The target is a DUF2141 domain-containing protein from Alphaproteobacteria.

Target sequence: MACRRAAGAALGLLALNLAVPAQSEAGAPAATGTLDVHFEGLRSNKGTLRICLTRNPAFFPGKCDRDPASFKASVPARAGAQVSFGDLPPGDYALLALHDENDNAKIDTMLGIPREGVGFSRNPRIMFGPPRFEAVRIHIGPGTSGTTVKLQYFL

Starting minibinder sequence: DWWFYLYDLLLKNQTKEFDKYFSEEDYKFWKKNKRKIEKIFRKYKNDKEKFYEEFIKLLKEIGQ

Folding the sequences together gives this model.
Amino acid sequence: MACRRAAGAALGLLALNLAVPAQSEAGAPAATGTLDVHFEGLRSNKGTLRICLTRNPAFFPGKCDRDPASFKASVPARAGAQVSFGDLPPGDYALLALHDENDNAKIDTMLGIPREGVGFSRNPRIMFGPPRFEAVRIHIGPGTSGTTVKLQYFL
Amino acid sequence: DWWFYLYDLLLKNQTKEFDKYFSEEDYKFWKKNKRKIEKIFRKYKNDKEKFYEEFIKLLKEIGQ
């Protein structure tokens, strides 16, 4: 019975019951972040920018919209387009943007190569497929952060 | 590595797996341009960056 629960001295500090939870925070916002995203490099003003923000690498990049904890937005594709994500839990995020020029809500491809624009947080070089989560990871803490996402087009 | 996966699928002529990942239009494009695609792959199989550049050029020139 080598359970650490028997380490009584540490348990005494568990009475810090600050974790009494939840009630103290019901009326005040948790420490959350806001991410302001600006988009550049749109080749046309057609269609929609579709954005997905996920903290879970298992859903990045191809399943971001399937992450029930993801944050999603859609805005008209226009020069100077931007979006703001509020009330974000602090953490490490990956952002994916799709320039859906024909509004079919999917990535159009030719032999696997996107026909429409894509963008990722931190604007990594995209050479042989989508970037890894670590290459696009941005940290969001309390307060407001800003980032610029550049759309890339291959065809 | 998607280009290696694509190459493997296309060379093996696995129609069933092809349709899982690619459209009927992709298959028609592949059949029409198979020799050109294979030539690029053979020439640059040890240079993935060059393969990618030439493959993209091909798609722009005749896939549009």

All structures and binding outcomes here are computed, and it would take experiments to confirm them.

What does L59->F, in the binder's third helix, do to the starting design? Predicted affinity is lower, so the start remains the parent, the design on which further substitutions are made. L59 rests against target M110, I113 and L155, whereas the variant cannot be placed confidently. Phenylalanine is also hydrophobic, so its bulkier, flat ring may be the difficulty.

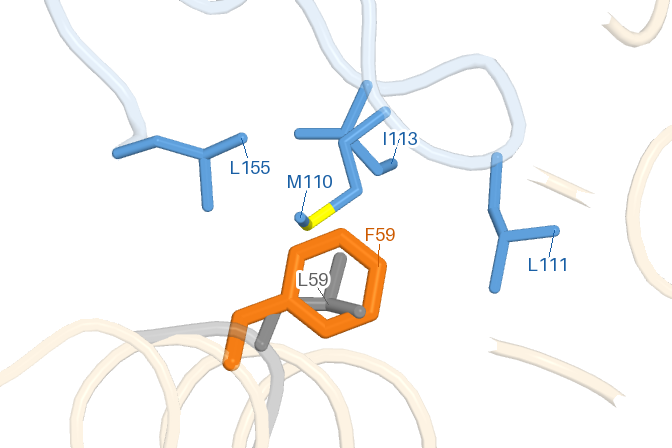
L59->F is overlaid on the parent's pose, with the old side chain gray, the new one orange, and target M110, L111, I113 and L155 blue. These views use one predicted model apiece and draw its polar contacts as dashes; the text follows the consensus of the predictions, so the two can differ.

How does L59->P fare at the same position? It comes out behind in the prediction. No reliable pose replaces leucine's contacts with target M110, I113 and L155. Proline lacks a backbone amide hydrogen and probably disturbs the helix.

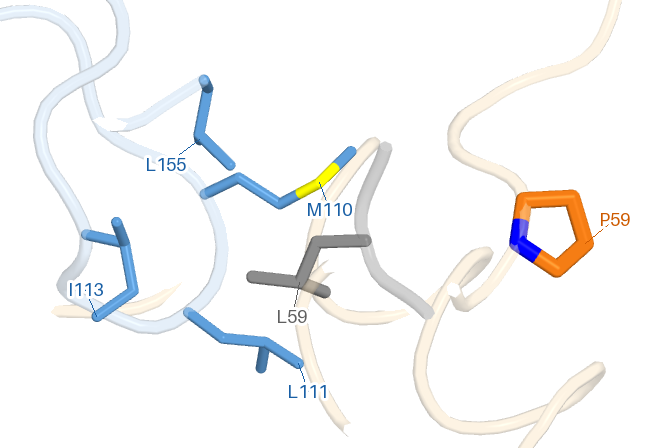
L59->P is overlaid on the parent's pose beside target M110, L111, I113 and L155.

What about a charged side chain, with L59->E? This design is less likely to bind, by the model. Its placement is uncertain, but a carboxylate would plausibly be costly to bury among the nonpolar target residues that leucine touches. The parent keeps L59.

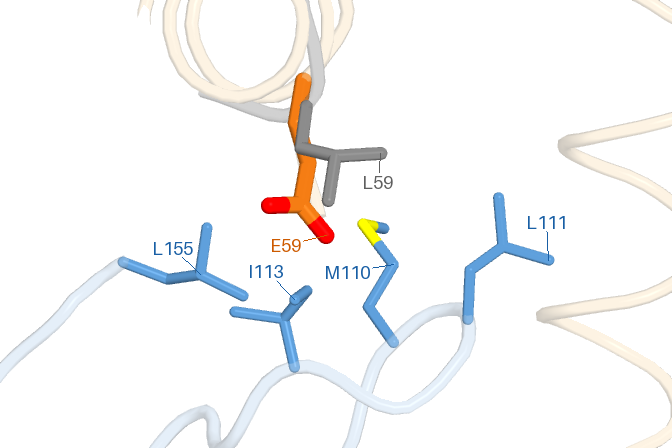
L59->E is shown on the parent's pose with target M110, L111, I113 and L155.

What follows from F55->D, a turn earlier in that helix? The design falls behind the parent in the prediction. The binder's F55 lies against target L111, and with aspartate there is no dependable pose. The likely cost is trading a broad hydrophobic surface for a small charged group.

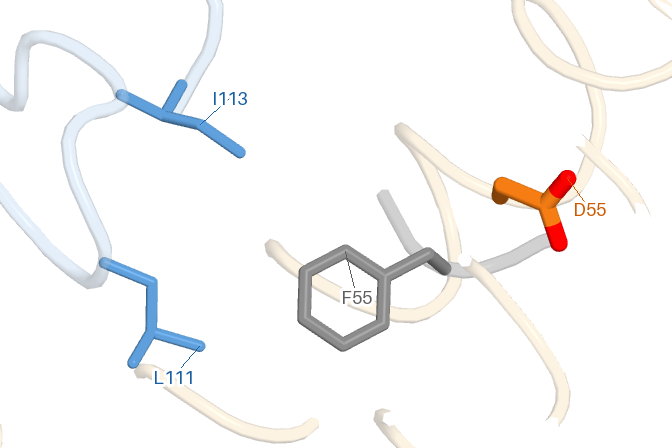
F55->D appears beside target L111 and I113.

Does W2->Y, in the binder's N-terminal loop, change anything? Predicted affinity is about the same, and the parent stays. W2 touches target I113 and F128, while Y2 instead makes a backbone-to-backbone hydrogen bond with F128. Binder W3 also gains contact with target G129, and binder Y7 hydrogen-bonds to the backbone of target L111. These gains may offset the lost packing.

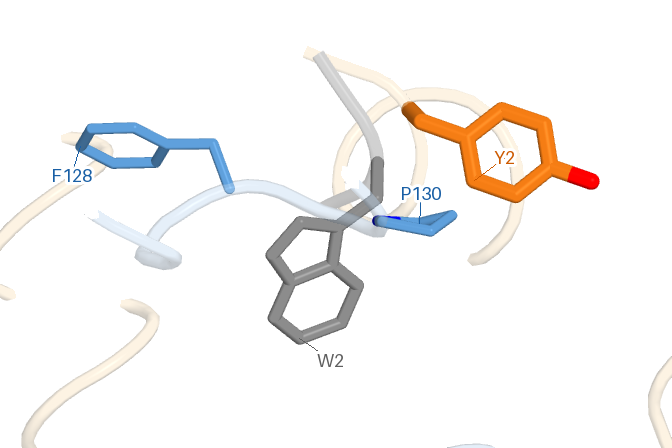
W2->Y is shown near target F128 and P130, with the parent overlaid on the new pose.

What happens when E53->K reverses a charge in the third helix? The design is level with the parent in the prediction and is not kept. Neither side chain has a lasting contact with the target, which probably explains the indifference.

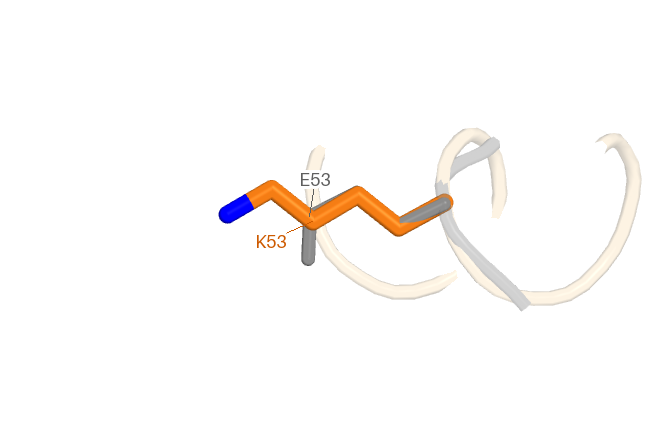
E53->K is shown with no target residue near enough to draw.

How does D26->I, in the second helix, compare? Predicted affinity drops. The binder's D26 both touches target L111 and hydrogen-bonds to its backbone, and the variant has no trustworthy pose. An isoleucine side chain cannot make that bond, which suggests that a polar group matters even beside a hydrophobic target residue.

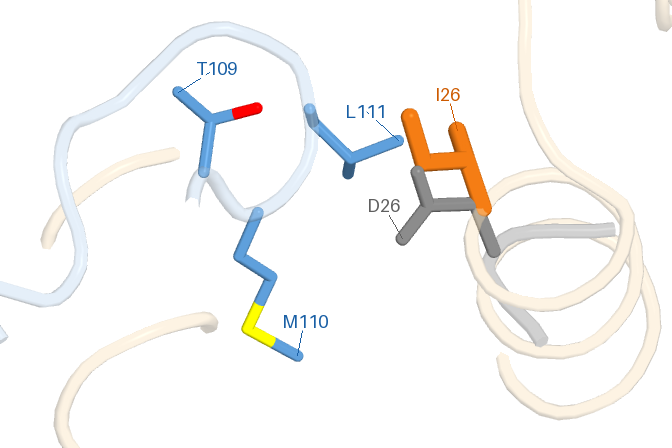
D26->I appears with target T109, M110 and L111.

What is the effect of F55->M in the third helix? By the model, binding is about as likely as before, so F55 stays. Methionine only grazes target L111, where the ring sits closely, but binder Y7 now meets L111 and binder W3 meets target G129. Set beside the aspartate result, this suggests that the position tolerates another nonpolar side chain.

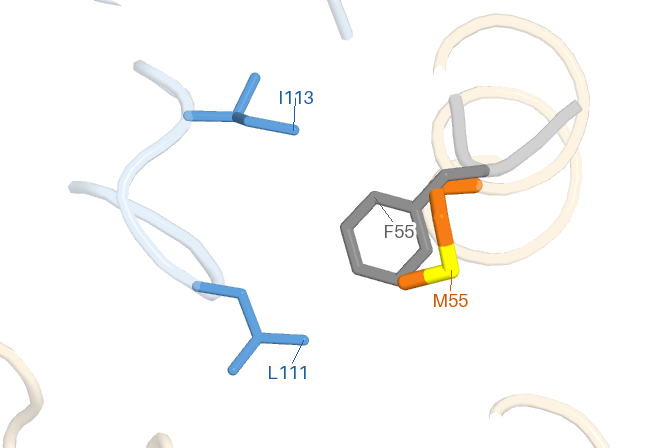
F55->M is drawn beside target L111 and I113.

Where does E49->Y, earlier in the third helix, leave the design? It roughly ties with the parent in the prediction and is not carried forward. Glutamate contacts target M127, and tyrosine reaches both M127 and F128. The added contact brings no evident benefit.

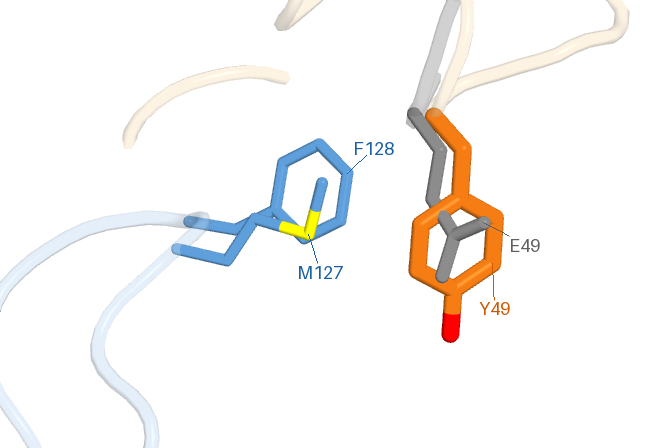
E49->Y is shown with target M127 and F128.

And W3->Y, in the N-terminal loop? Predicted affinity is essentially unchanged, and W3 is retained. Tryptophan only brushes target F128 in this parent, while tyrosine settles against target I113 and F128. The contacts do not explain why the closer fit earns nothing.

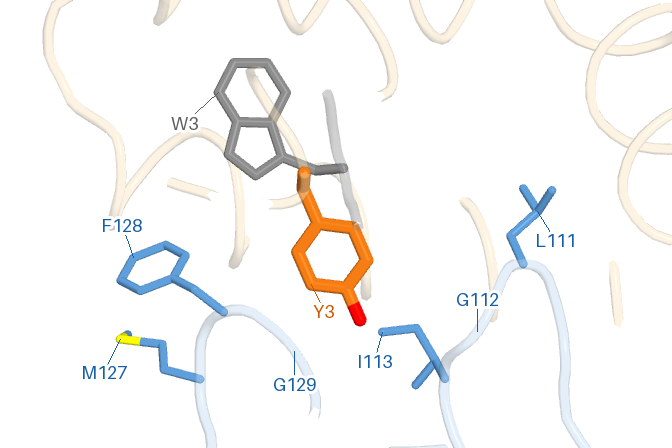
W3->Y appears among target L111, G112, I113, M127, F128 and G129.

What does G63->L do at the end of the third helix? The design comes out far ahead in the prediction and becomes the parent. Glycine scarcely reaches target M110 and R115, whereas leucine lies against M110. The pose also shifts: binder W3 gains target P114, V118 and F120, while binder L59 loses M110. Leucine offers hydrophobic surface and favors a helix more than glycine does, but the large gain may owe as much to the repositioned W3.

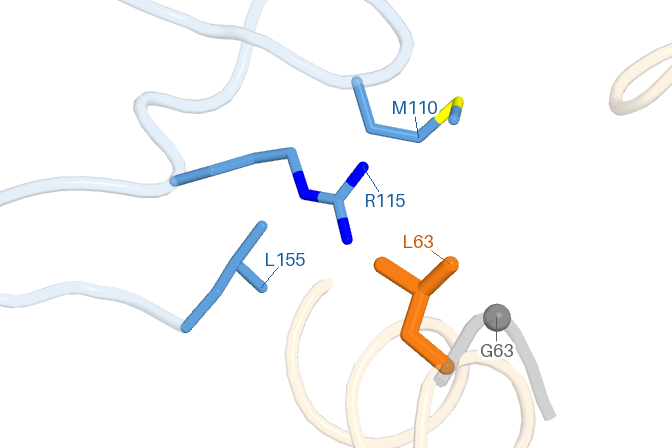
G63->L is shown with target M110, R115 and L155.

How does this parent respond to Y52->N in the third helix? Predicted affinity is far lower, so Y52 stays. Tyrosine rests on target I113, while asparagine contacts target M127 and F128 and hydrogen-bonds to the M127 backbone. Meanwhile binder W3 loses target P114, V118 and F120. The ring at position 52 may support the pose that seats W3, and the new hydrogen bond apparently cannot make up for it.

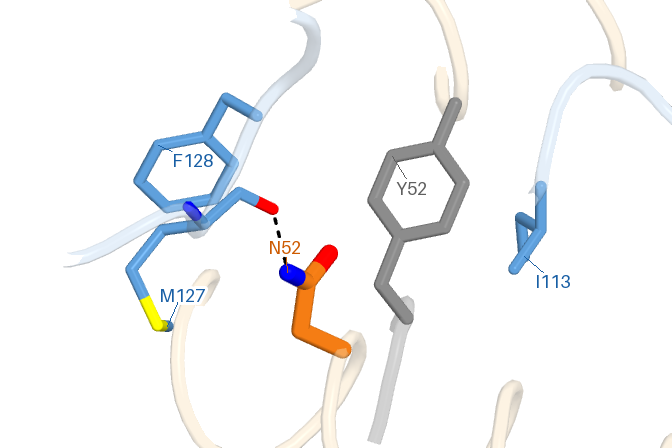
Y52->N appears beside target I113, M127 and F128.

What comes of adding a hydroxyl to the N-terminal loop with F4->Y? The model makes this design less likely to bind. In the parent, F4 nestles among target I113, P114, F128, G129 and F154, and its backbone hydrogen-bonds to that of target G112. Y4 holds no steady contact. This largely nonpolar site probably lacks the room or a partner for the hydroxyl.

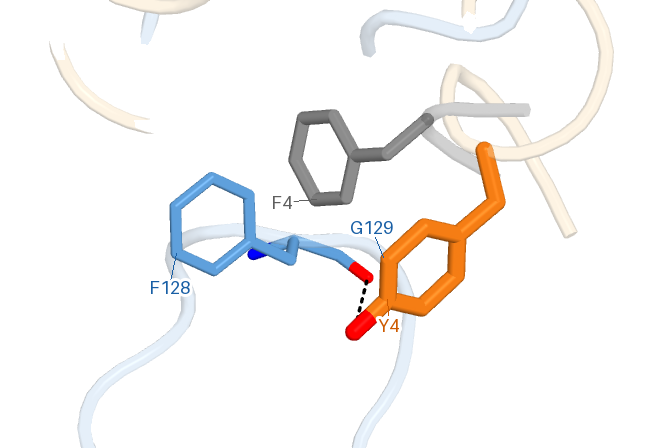
F4->Y is shown near target F128 and G129, with the parent overlaid on the new pose.

How does W2->P fare in the same loop? Predicted affinity is higher, and this design is the new parent. Both residues merely skim target G112, so the contacts do not account for the gain. One possibility is that proline restricts the loop in a shape that suits the binder's W3 and F4.

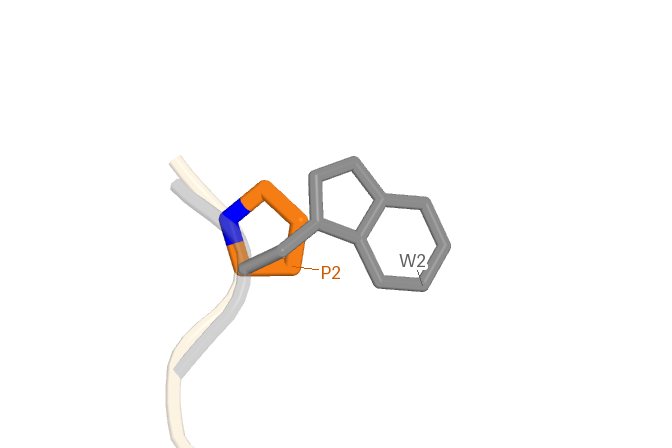
W2->P is shown with no target residue within drawing distance.

Does E49->V, in the third helix, make a difference? The design is about as likely to bind as the parent, by the model, and is set aside. In this parent E49 touches target M127 and F128, while valine keeps only F128. The M127 contact appears dispensable.

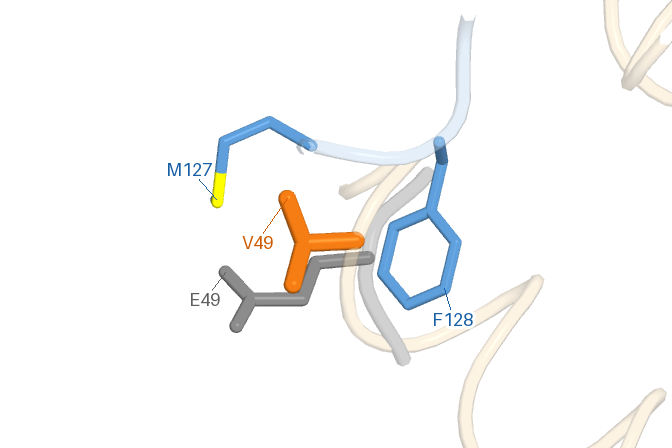
E49->V is drawn with target M127 and F128.

What about the longer side chain of E49->L? The prediction puts it level with the parent, so E49 stays. Leucine likewise keeps target F128 and gives up M127. With tyrosine, valine and leucine each matching glutamate, this position seems to have little preference among them.

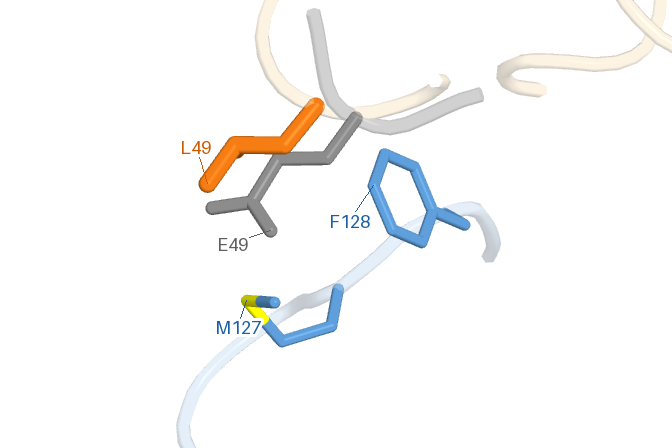
E49->L appears beside target M127 and F128.

What happens with D1->E at the binder's N-terminus? It comes out behind in the prediction, and D1 is kept. Aspartate makes glancing contact with target G62, and glutamate has no persistent contact. The charge is the same, and so faint a contact does not clearly explain the loss.

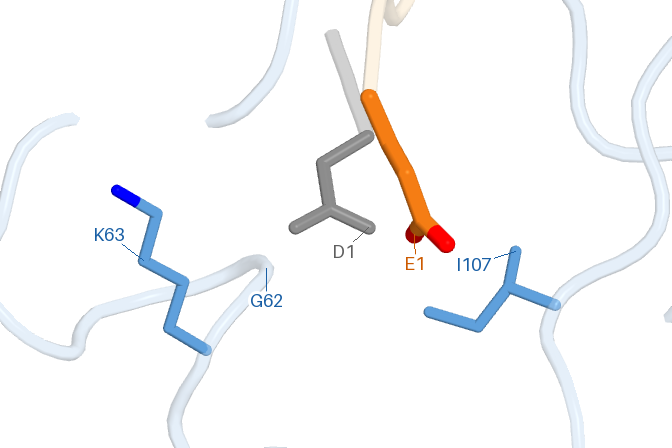
D1->E is shown with target G62, K63 and I107.

How does F29->I, in the second helix, compare with the parent? By the model it is more likely to bind, and the substitution is carried forward. Isoleucine touches target M110 and L111, as phenylalanine does. Elsewhere, binder L59 and I62 gain target M110 and binder L63 gains target L155, while binder F4 loses target G129 and binder E25 loses M110. The smaller side chain may let the third helix close in around M110.

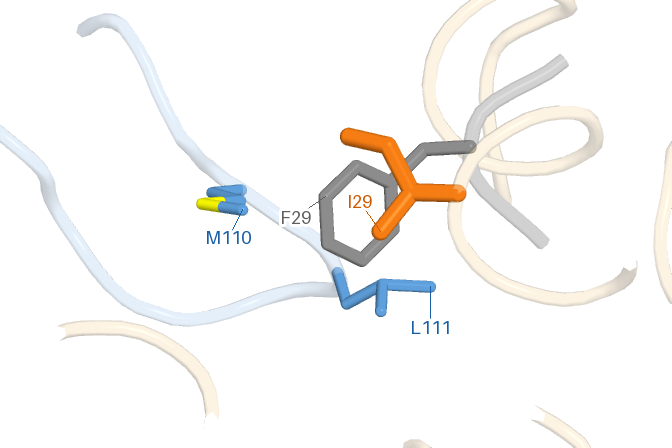
F29->I appears beside target M110 and L111.

The best design in the series combines G63->L, W2->P and F29->I. Its predicted affinity is far higher than that of the start, and its interface is modelled with confidence.

Final sequence: DPWFYLYDLLLKNQTKEFDKYFSEEDYKIWKKNKRKIEKIFRKYKNDKEKFYEEFIKLLKEILQ

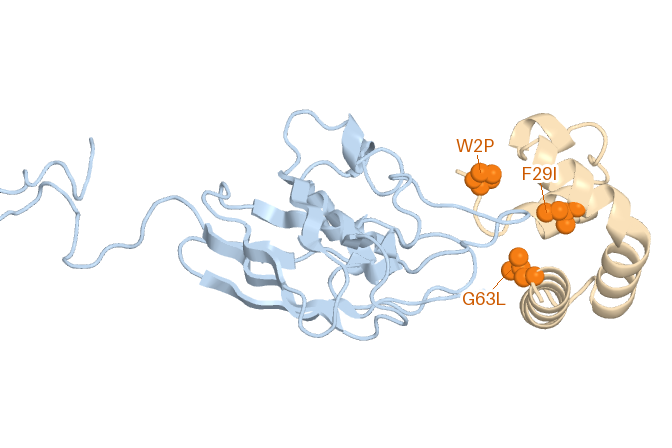
The whole final complex is shown with the target pale blue, the binder pale orange and the side chains that differ from the start as orange spheres.

The predictions favor a binder that covers the target's hydrophobic loop residues, especially M110, L111, I113, F128 and L155, with well-fitted nonpolar side chains. In the binder's N-terminal loop, W3 spreads over target I107, P114, V118, F120, G129 and P130. Beside it, F4 pairs nonpolar packing with a backbone hydrogen bond to target G112. Proline is preferred to tryptophan at position 2, and aspartate to glutamate at position 1, although neither makes much contact.

In the binder's second helix, the predictions favor D26 for its hydrogen bond to the backbone of target L111, and the compact I29 against M110 and L111. In the third, they favor aromatic Y52 against target I113 and F128, phenylalanine or methionine at position 55, and leucines at 59 and 63 against target M110 and L155. Binder positions 49 and 53 tolerate the substitutions tried, even though E49 forms a salt bridge with target R125 in the final model.

The changes to avoid, by the model, are an acidic side chain at binder position 55 or 59, proline or phenylalanine at 59, a hydroxyl on F4, isoleucine in place of D26 and, above all, a small polar residue such as asparagine in place of Y52.